Nanobody substitutions against the UPF0235 protein KDK74_05485

An arginine marks the site on the target, the UPF0235 protein KDK74_05485 from Opitutaceae. It sits on a helix beside a patch of phenylalanine, alanine and threonine, with lysine-bearing loops nearby. The binder is a 124-residue nanobody, numbered sequentially rather than by an antibody scheme. All structures and binding effects here, however believable, are computed and not measured.

Target sequence: MNSCLITIKAVPNAARSEIIGWMGDVLKVRLKAPPVDGKANAELCRFLAATLGLPKSAVTLATGGSSREKRVRIEDLTLDEVHRQITRP

Starting nanobody: QVQLQQSGGGLVQAGGSLRLSCAASGRTDDIIVMGWFRQAPGKEREFVGGIIWIVGRTTYADSVRGRFTISRDDAKATVYLQMNSLKPEDTAVYYCATDDEIMRGDPNLEDAIWGQGTQVTVSS

A model of the two together, with the target as the first chain:
Amino acid sequence: MNSCLITIKAVPNAARSEIIGWMGDVLKVRLKAPPVDGKANAELCRFLAATLGLPKSAVTLATGGSSREKRVRIEDLTLDEVHRQITRP
Amino acid sequence: QVQLQQSGGGLVQAGGSLRLSCAASGRTDDIIVMGWFRQAPGKEREFVGGIIWIVGRTTYADSVRGRFTISRDDAKATVYLQMNSLKPEDTAVYYCATDDEIMRGDPNLEDAIWGQGTQVTVSS
Repeated sequence: MNSCLITIKAVPNAARSEIIGWMGDVLKVRLKAPPVDGKANAELCRFLAATLGLPKSAVTLATGGSSREKRVRIEDLTLDEVHRQITRP
Repeated sequence: QVQLQQSGGGLVQAGGSLRLSCAASGRTDDIIVMGWFRQAPGKEREFVGGIIWIVGRTTYADSVRGRFTISRDDAKATVYLQMNSLKPEDTAVYYCATDDEIMRGDPNLEDAIWGQGTQVTVSS
């Protein structure tokens, strides 16, 4: 079983959750959630798990709960696999 | 807040093709995954395939892989199921759905929003 940590730069209060793009190994995202009471963190994990086709529990926040720069743990994928699955064709 | 409206379907001979459509309306900004399920008379609903909307990645059940193709039209918030080389065992009511966990293939999705269903009948 492989897992990885990825660094996320998150922009909350967006109209919809979406991938902005990669800056090296940092993934920039917009989140349709306010940055309060863990709502942006929950939306980040929901959005990434759904986008990667993983169960809800496979994406968890590792660090950065109150920060726009966050680290998330992703189960069952390597970093390279995450890049491939999120990169648009 | 999201509604799914299906169209397409009908009667076709074995070997033929059909295209199903599923148009989303309402608060479609929350949609990440859309998918197709089917249910034959007297059987349980089963996964056919799904698409991760934002990246366009698709997954298919083994029974339809290579014959069915899912695509999307972002401007119309619509997903399609192109069904080729149809067989009598493809006869079923086809349902589209949206739910974050569709790609896991479990038809028992508590929070899913379902389309109304469309009949596909494949004669031998």

In the starting model, the nanobody's D100 pairs with target R46, and its D29 and D30 with target K32. Binder I32, V33 and I52 cover the helical patch of F47, A50 and T51. Each variant is made from the working design, the best so far, and compared with it.

E101A, in CDR3, is a poorer predicted binder. The glutamate hydrogen-bonds to the backbone of target K56, whereas alanine makes no steady contact, and binder D30 and D100 each lose some contact with target R46. A polar group that reaches the loop backbone seems useful here.

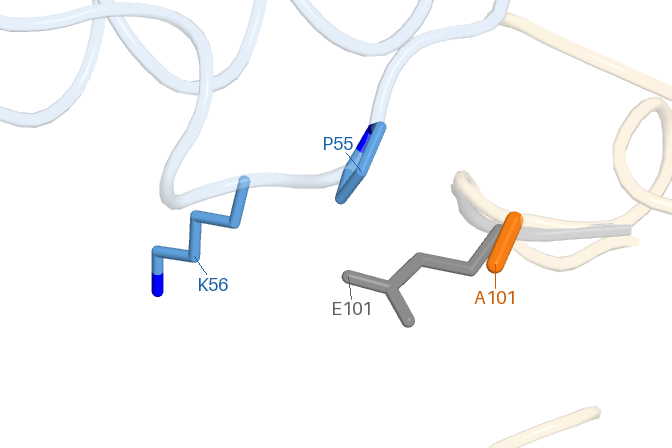
E101A beside target P55 and K56, with the old side chain gray, the new one orange and target residues blue. Only one of the repeated predictions is pictured each time, with dashes for its possible hydrogen bonds; a bond that most other predictions lack is treated as absent in the text.

With I54H in CDR2 and D100E in CDR3, predicted affinity decreases. Binder I54 had rested against target E18, and D100 against R46 and A50, but the variant cannot be placed reliably. Glutamate keeps the charge while extending its reach, which may spoil the salt bridge, though either substitution could be responsible.

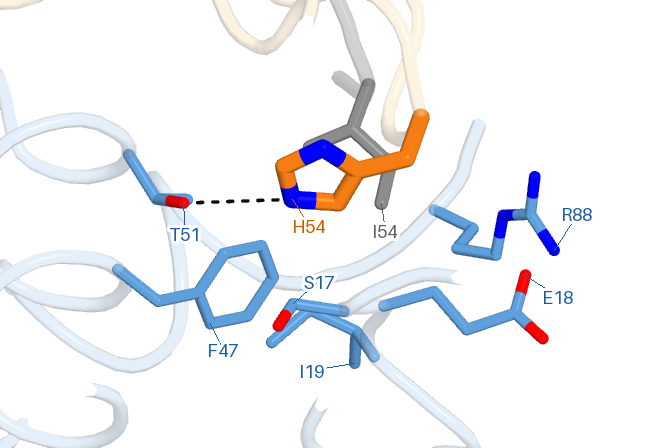
I54H with target E18, I19, F47 and T51.

D29E, in CDR1, leaves predicted affinity essentially unchanged. The longer acid gives up the salt bridge to target K32 and lies against R16, while binder I54 picks up target I19. The trade appears even, perhaps because binder D30 still pairs with the lysine. The aspartate stays.

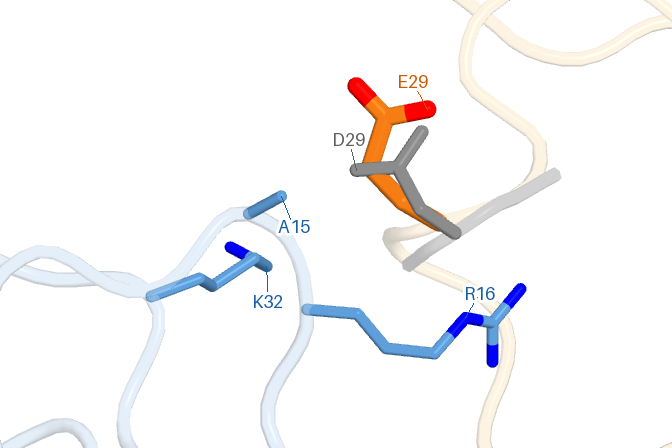
D29E with target A15, R16 and K32.

D100N is predicted to bind more weakly. Asparagine is close to aspartate in size but has no charge to offer target R46, and the model no longer settles on a convincing pose. The likely lesson is that shape alone does not suffice here.

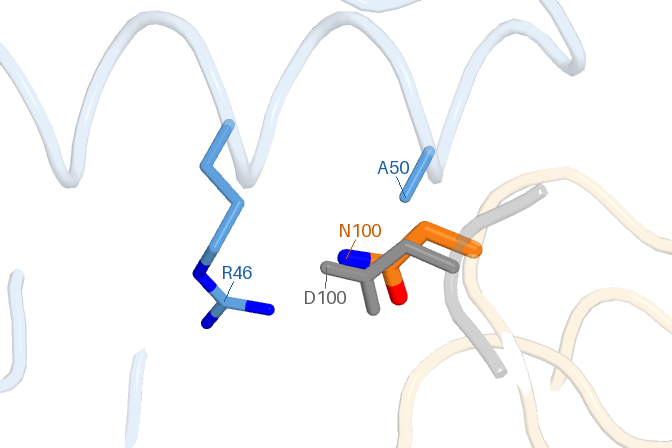
D100N with target R46 and A50.

R104Q, in CDR3, is expected to enhance affinity. The arginine only leans on target P55; glutamine keeps that contact, adds L54 and hydrogen-bonds to the backbone of target G53. A shorter, neutral amide probably fits this loop better than a cation does so near target K56. Elsewhere, binder I54 moves from target E18 to T51, and binder D30 and I32 let go of R46. This becomes the working design.

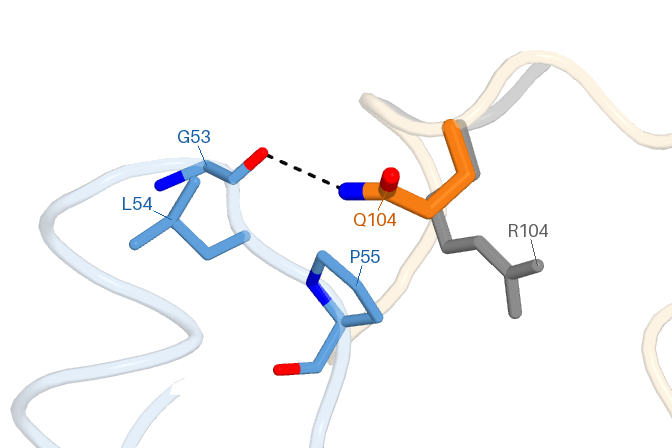
R104Q with target G53, L54 and P55.

Combining D100E with the reversion Q104R sharply decreases predicted affinity. The variant gives up the glutamine's backbone hydrogen bond, lengthens the acid facing target R46, and has no dependable pose. Since the starting design docks with R104 in place, the glutamate is the likelier reason the pose is lost.

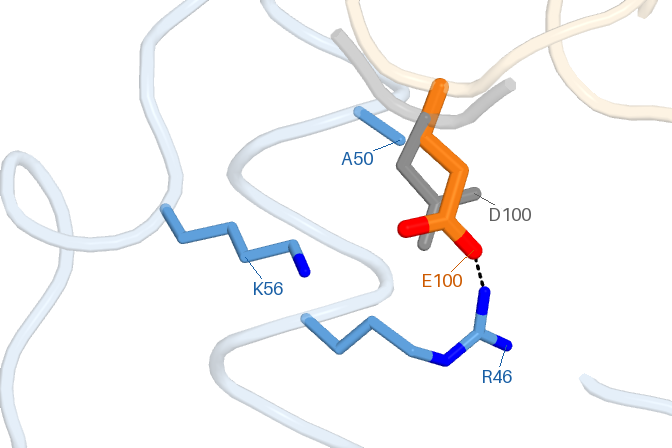
D100E with target R46, A50 and K56.

The CDR1 pair D29Y and D30H makes a much poorer predicted binder. Both aspartates had formed salt bridges with target K32, and D29 also touched R16. With rings in their place, the binding mode becomes uncertain. This basic corner probably needs some negative charge, although added bulk could also contribute.

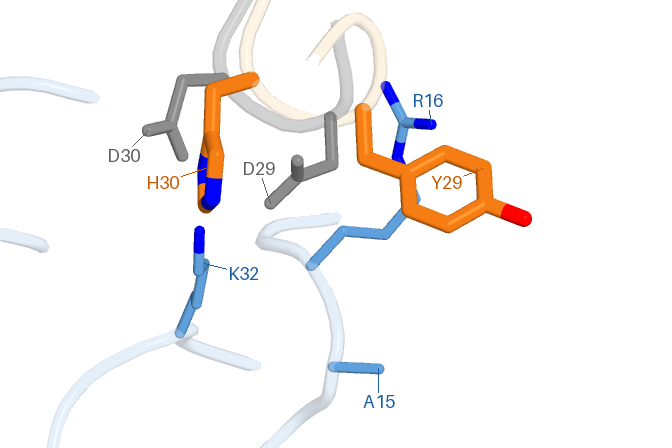
D29Y and D30H, overlaid on the earlier pose, with target A15, R16 and K32.

D29F together with R57H, in CDR2, is predicted to be very harmful. Binder D29 can no longer pair with target K32, and histidine is probably too short to replace R57, which hydrogen-bonds to the backbone of target T51 and to both backbone and side chain of Q85. No reliable complex emerges, and the two effects cannot be separated.

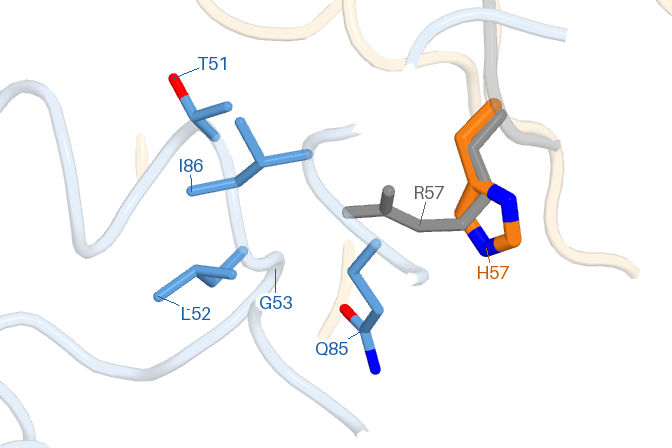
R57H, overlaid on the earlier pose, with target T51, L52, Q85 and I86.

Predicted affinity decreases steeply with D100G, and the nanobody has no well-defined placement. Glycine removes both the charge facing target R46 and the side chain resting on A50, and it may loosen CDR3 as well.

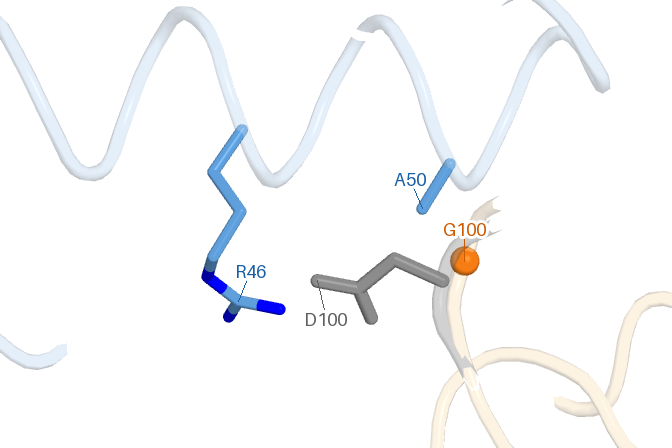
D100G with target R46 and A50.

R27H and V33W, both in CDR1, are together expected to reduce affinity greatly. Binder R27 lies near the like charge of target K32, so removing it might seem attractive, but V33 sits directly on target A50, where tryptophan may have no room. Without a trustworthy pose, crowding remains a guess, and R27H is not cleared.

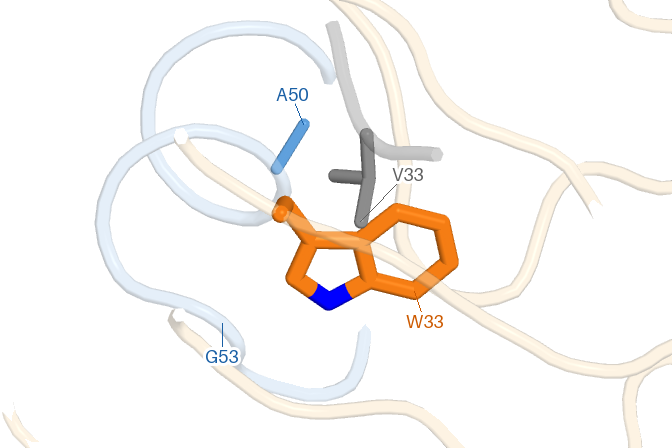
V33W with target A50 and G53.

V55P, in CDR2, is predicted to bind more weakly. The valine rests on target I86, while proline only grazes it and neighboring Q85, R88 and P89. Binder I54 also loses its hold on target F47 and T51, suggesting that proline's constrained backbone reshapes the loop.

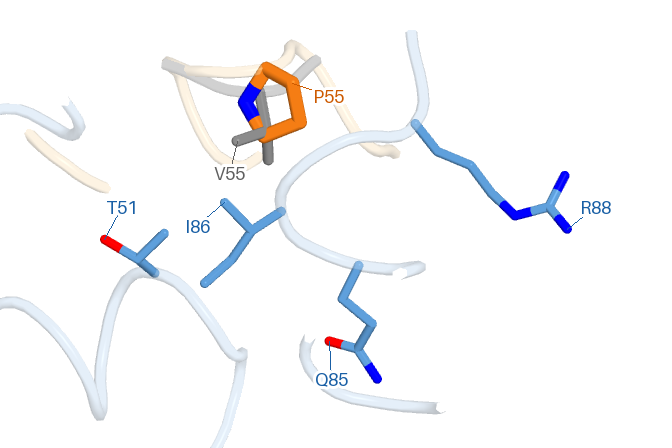
V55P with target T51, Q85, I86 and R88.

W53L, also in CDR2, increases predicted affinity. Neither tryptophan nor leucine touches the target consistently, so the contacts offer no explanation; an indirect effect on the loop's shape is possible. The leucine joins Q104 in the working design.

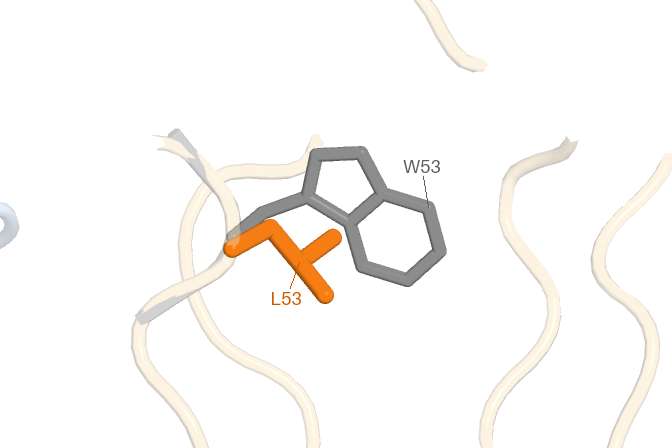
W53L, with no target residue close enough to be drawn.

M103V, in CDR3, yields a far poorer predicted binder. Methionine lies against target G53, where the absence of a side chain leaves the backbone accessible. The shorter, branched valine may fail to reach it or may distort CDR3, but the pose is too uncertain to tell.

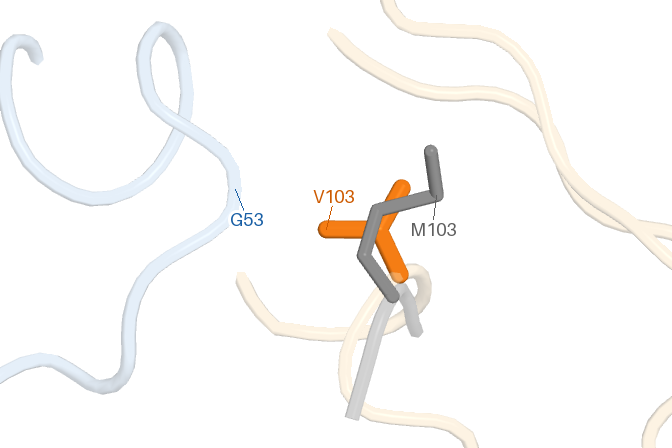
M103V with target G53.

D100V is predicted to bind much more weakly. Valine might cover target A50 but cannot form a salt bridge with R46, and no credible pose is found. With asparagine, glycine and glutamate, this suggests that the position needs both the charge and the short reach of aspartate.

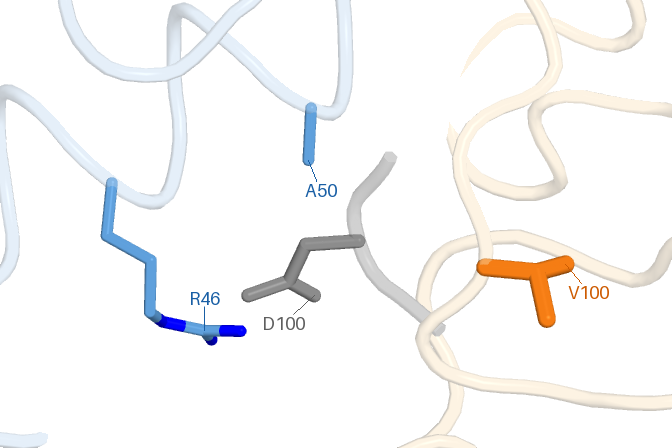
D100V, overlaid on the earlier pose, with target R46 and A50.

When R27N is paired with R57Y, predicted affinity decreases markedly. In the working design, binder R57 hydrogen-bonds to target Q85 and the backbone of L52, a spread that tyrosine is unlikely to match. The variant's placement is unresolved, and any relief of repulsion between binder R27 and target K32 is hidden. Neither arginine is replaced on its own, so their roles remain inferred.

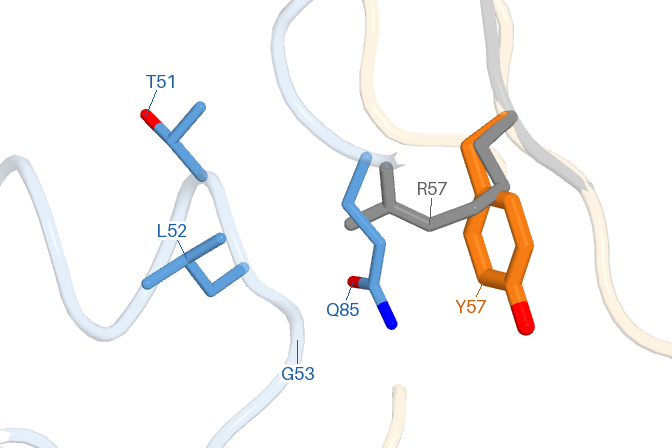
R57Y, overlaid on the earlier pose, with target T51, L52, G53 and Q85.

G56S, in CDR2, is predicted to be harmless but no real help. Neither residue makes lasting contact with the target. Binder V55 slips off target I86 at no evident cost, so that contact may be dispensable. The glycine is retained.

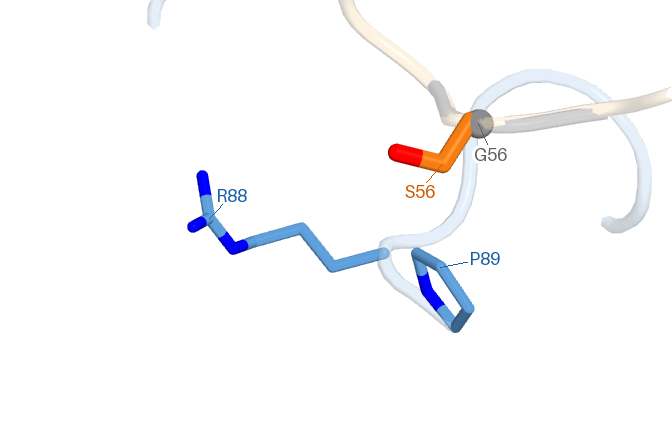
G56S with target R88 and P89.

I54T with E101Q is predicted to bind more tightly. Binder I54 lay against target F47 and T51; threonine still touches the phenylalanine and now hydrogen-bonds to T51, suiting a surface that is part hydrocarbon and part hydroxyl. Binder Q101 keeps the glutamate's hydrogen bond to the backbone of target K56, adds one to the backbone of target L54, and rests on target P55 instead of K56. An amide can donate as well as accept, which plausibly suits exposed backbone. Binder V55 also settles onto target T51. Both substitutions are kept, though neither can be credited alone.

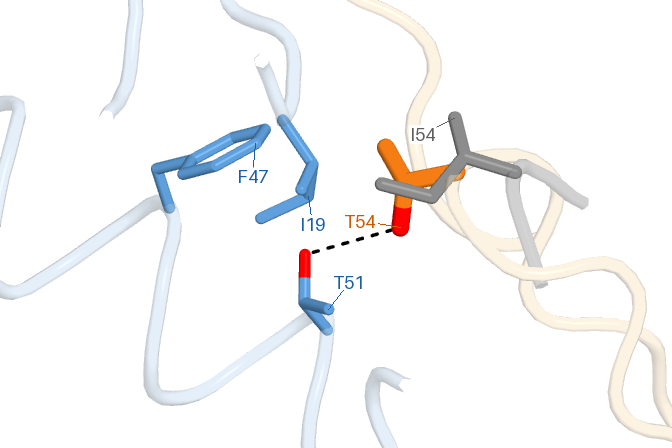
I54T with target I19, F47 and T51.

This variant is the best of the run. Carrying W53L, I54T, E101Q and R104Q, it has a confidently modelled interface and is a far better predicted binder than the starting nanobody.

Final nanobody: QVQLQQSGGGLVQAGGSLRLSCAASGRTDDIIVMGWFRQAPGKEREFVGGIILTVGRTTYADSVRGRFTISRDDAKATVYLQMNSLKPEDTAVYYCATDDQIMQGDPNLEDAIWGQGTQVTVSS

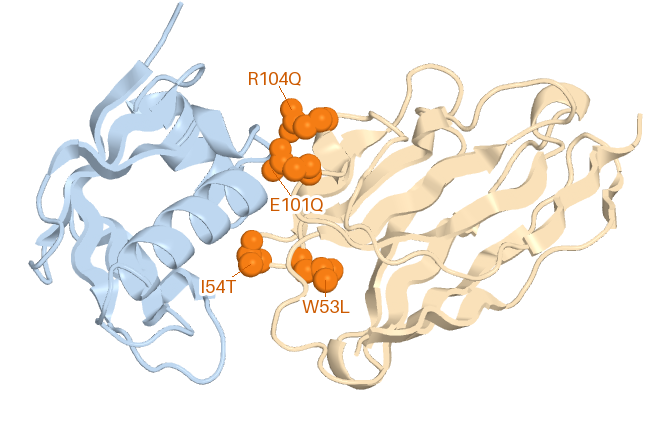
The final complex, with the target pale blue, the binder pale orange and side chains that differ from the start as orange spheres.

The predictions favor a binder that meets the target's basic residues with acids: specifically aspartate at binder position 100 for R46, and acids at 29 and 30 for K32 and R16, with glutamate tolerated at 29. Over the helical patch of F47, A50 and T51, they favor the aliphatic side chains of binder I32, V33, I52 and V55, with T54 supplying a hydroxyl. The target loop from G53 to K56 appears to want amides that bond to its backbone, as binder Q101 and Q104 do, with M103 lying alongside. Binder R57 seems worth keeping for its reach to target T51 and Q85, and leucine is preferred to tryptophan at binder position 53, for reasons the contacts leave open.

The predictions argue against replacing binder D100, shortening the side chain at 101 to alanine or at 103 to valine, and putting proline at 55. Rings at binder positions 29, 30, 33 and 57 also look unfavorable, though that evidence comes only from paired substitutions.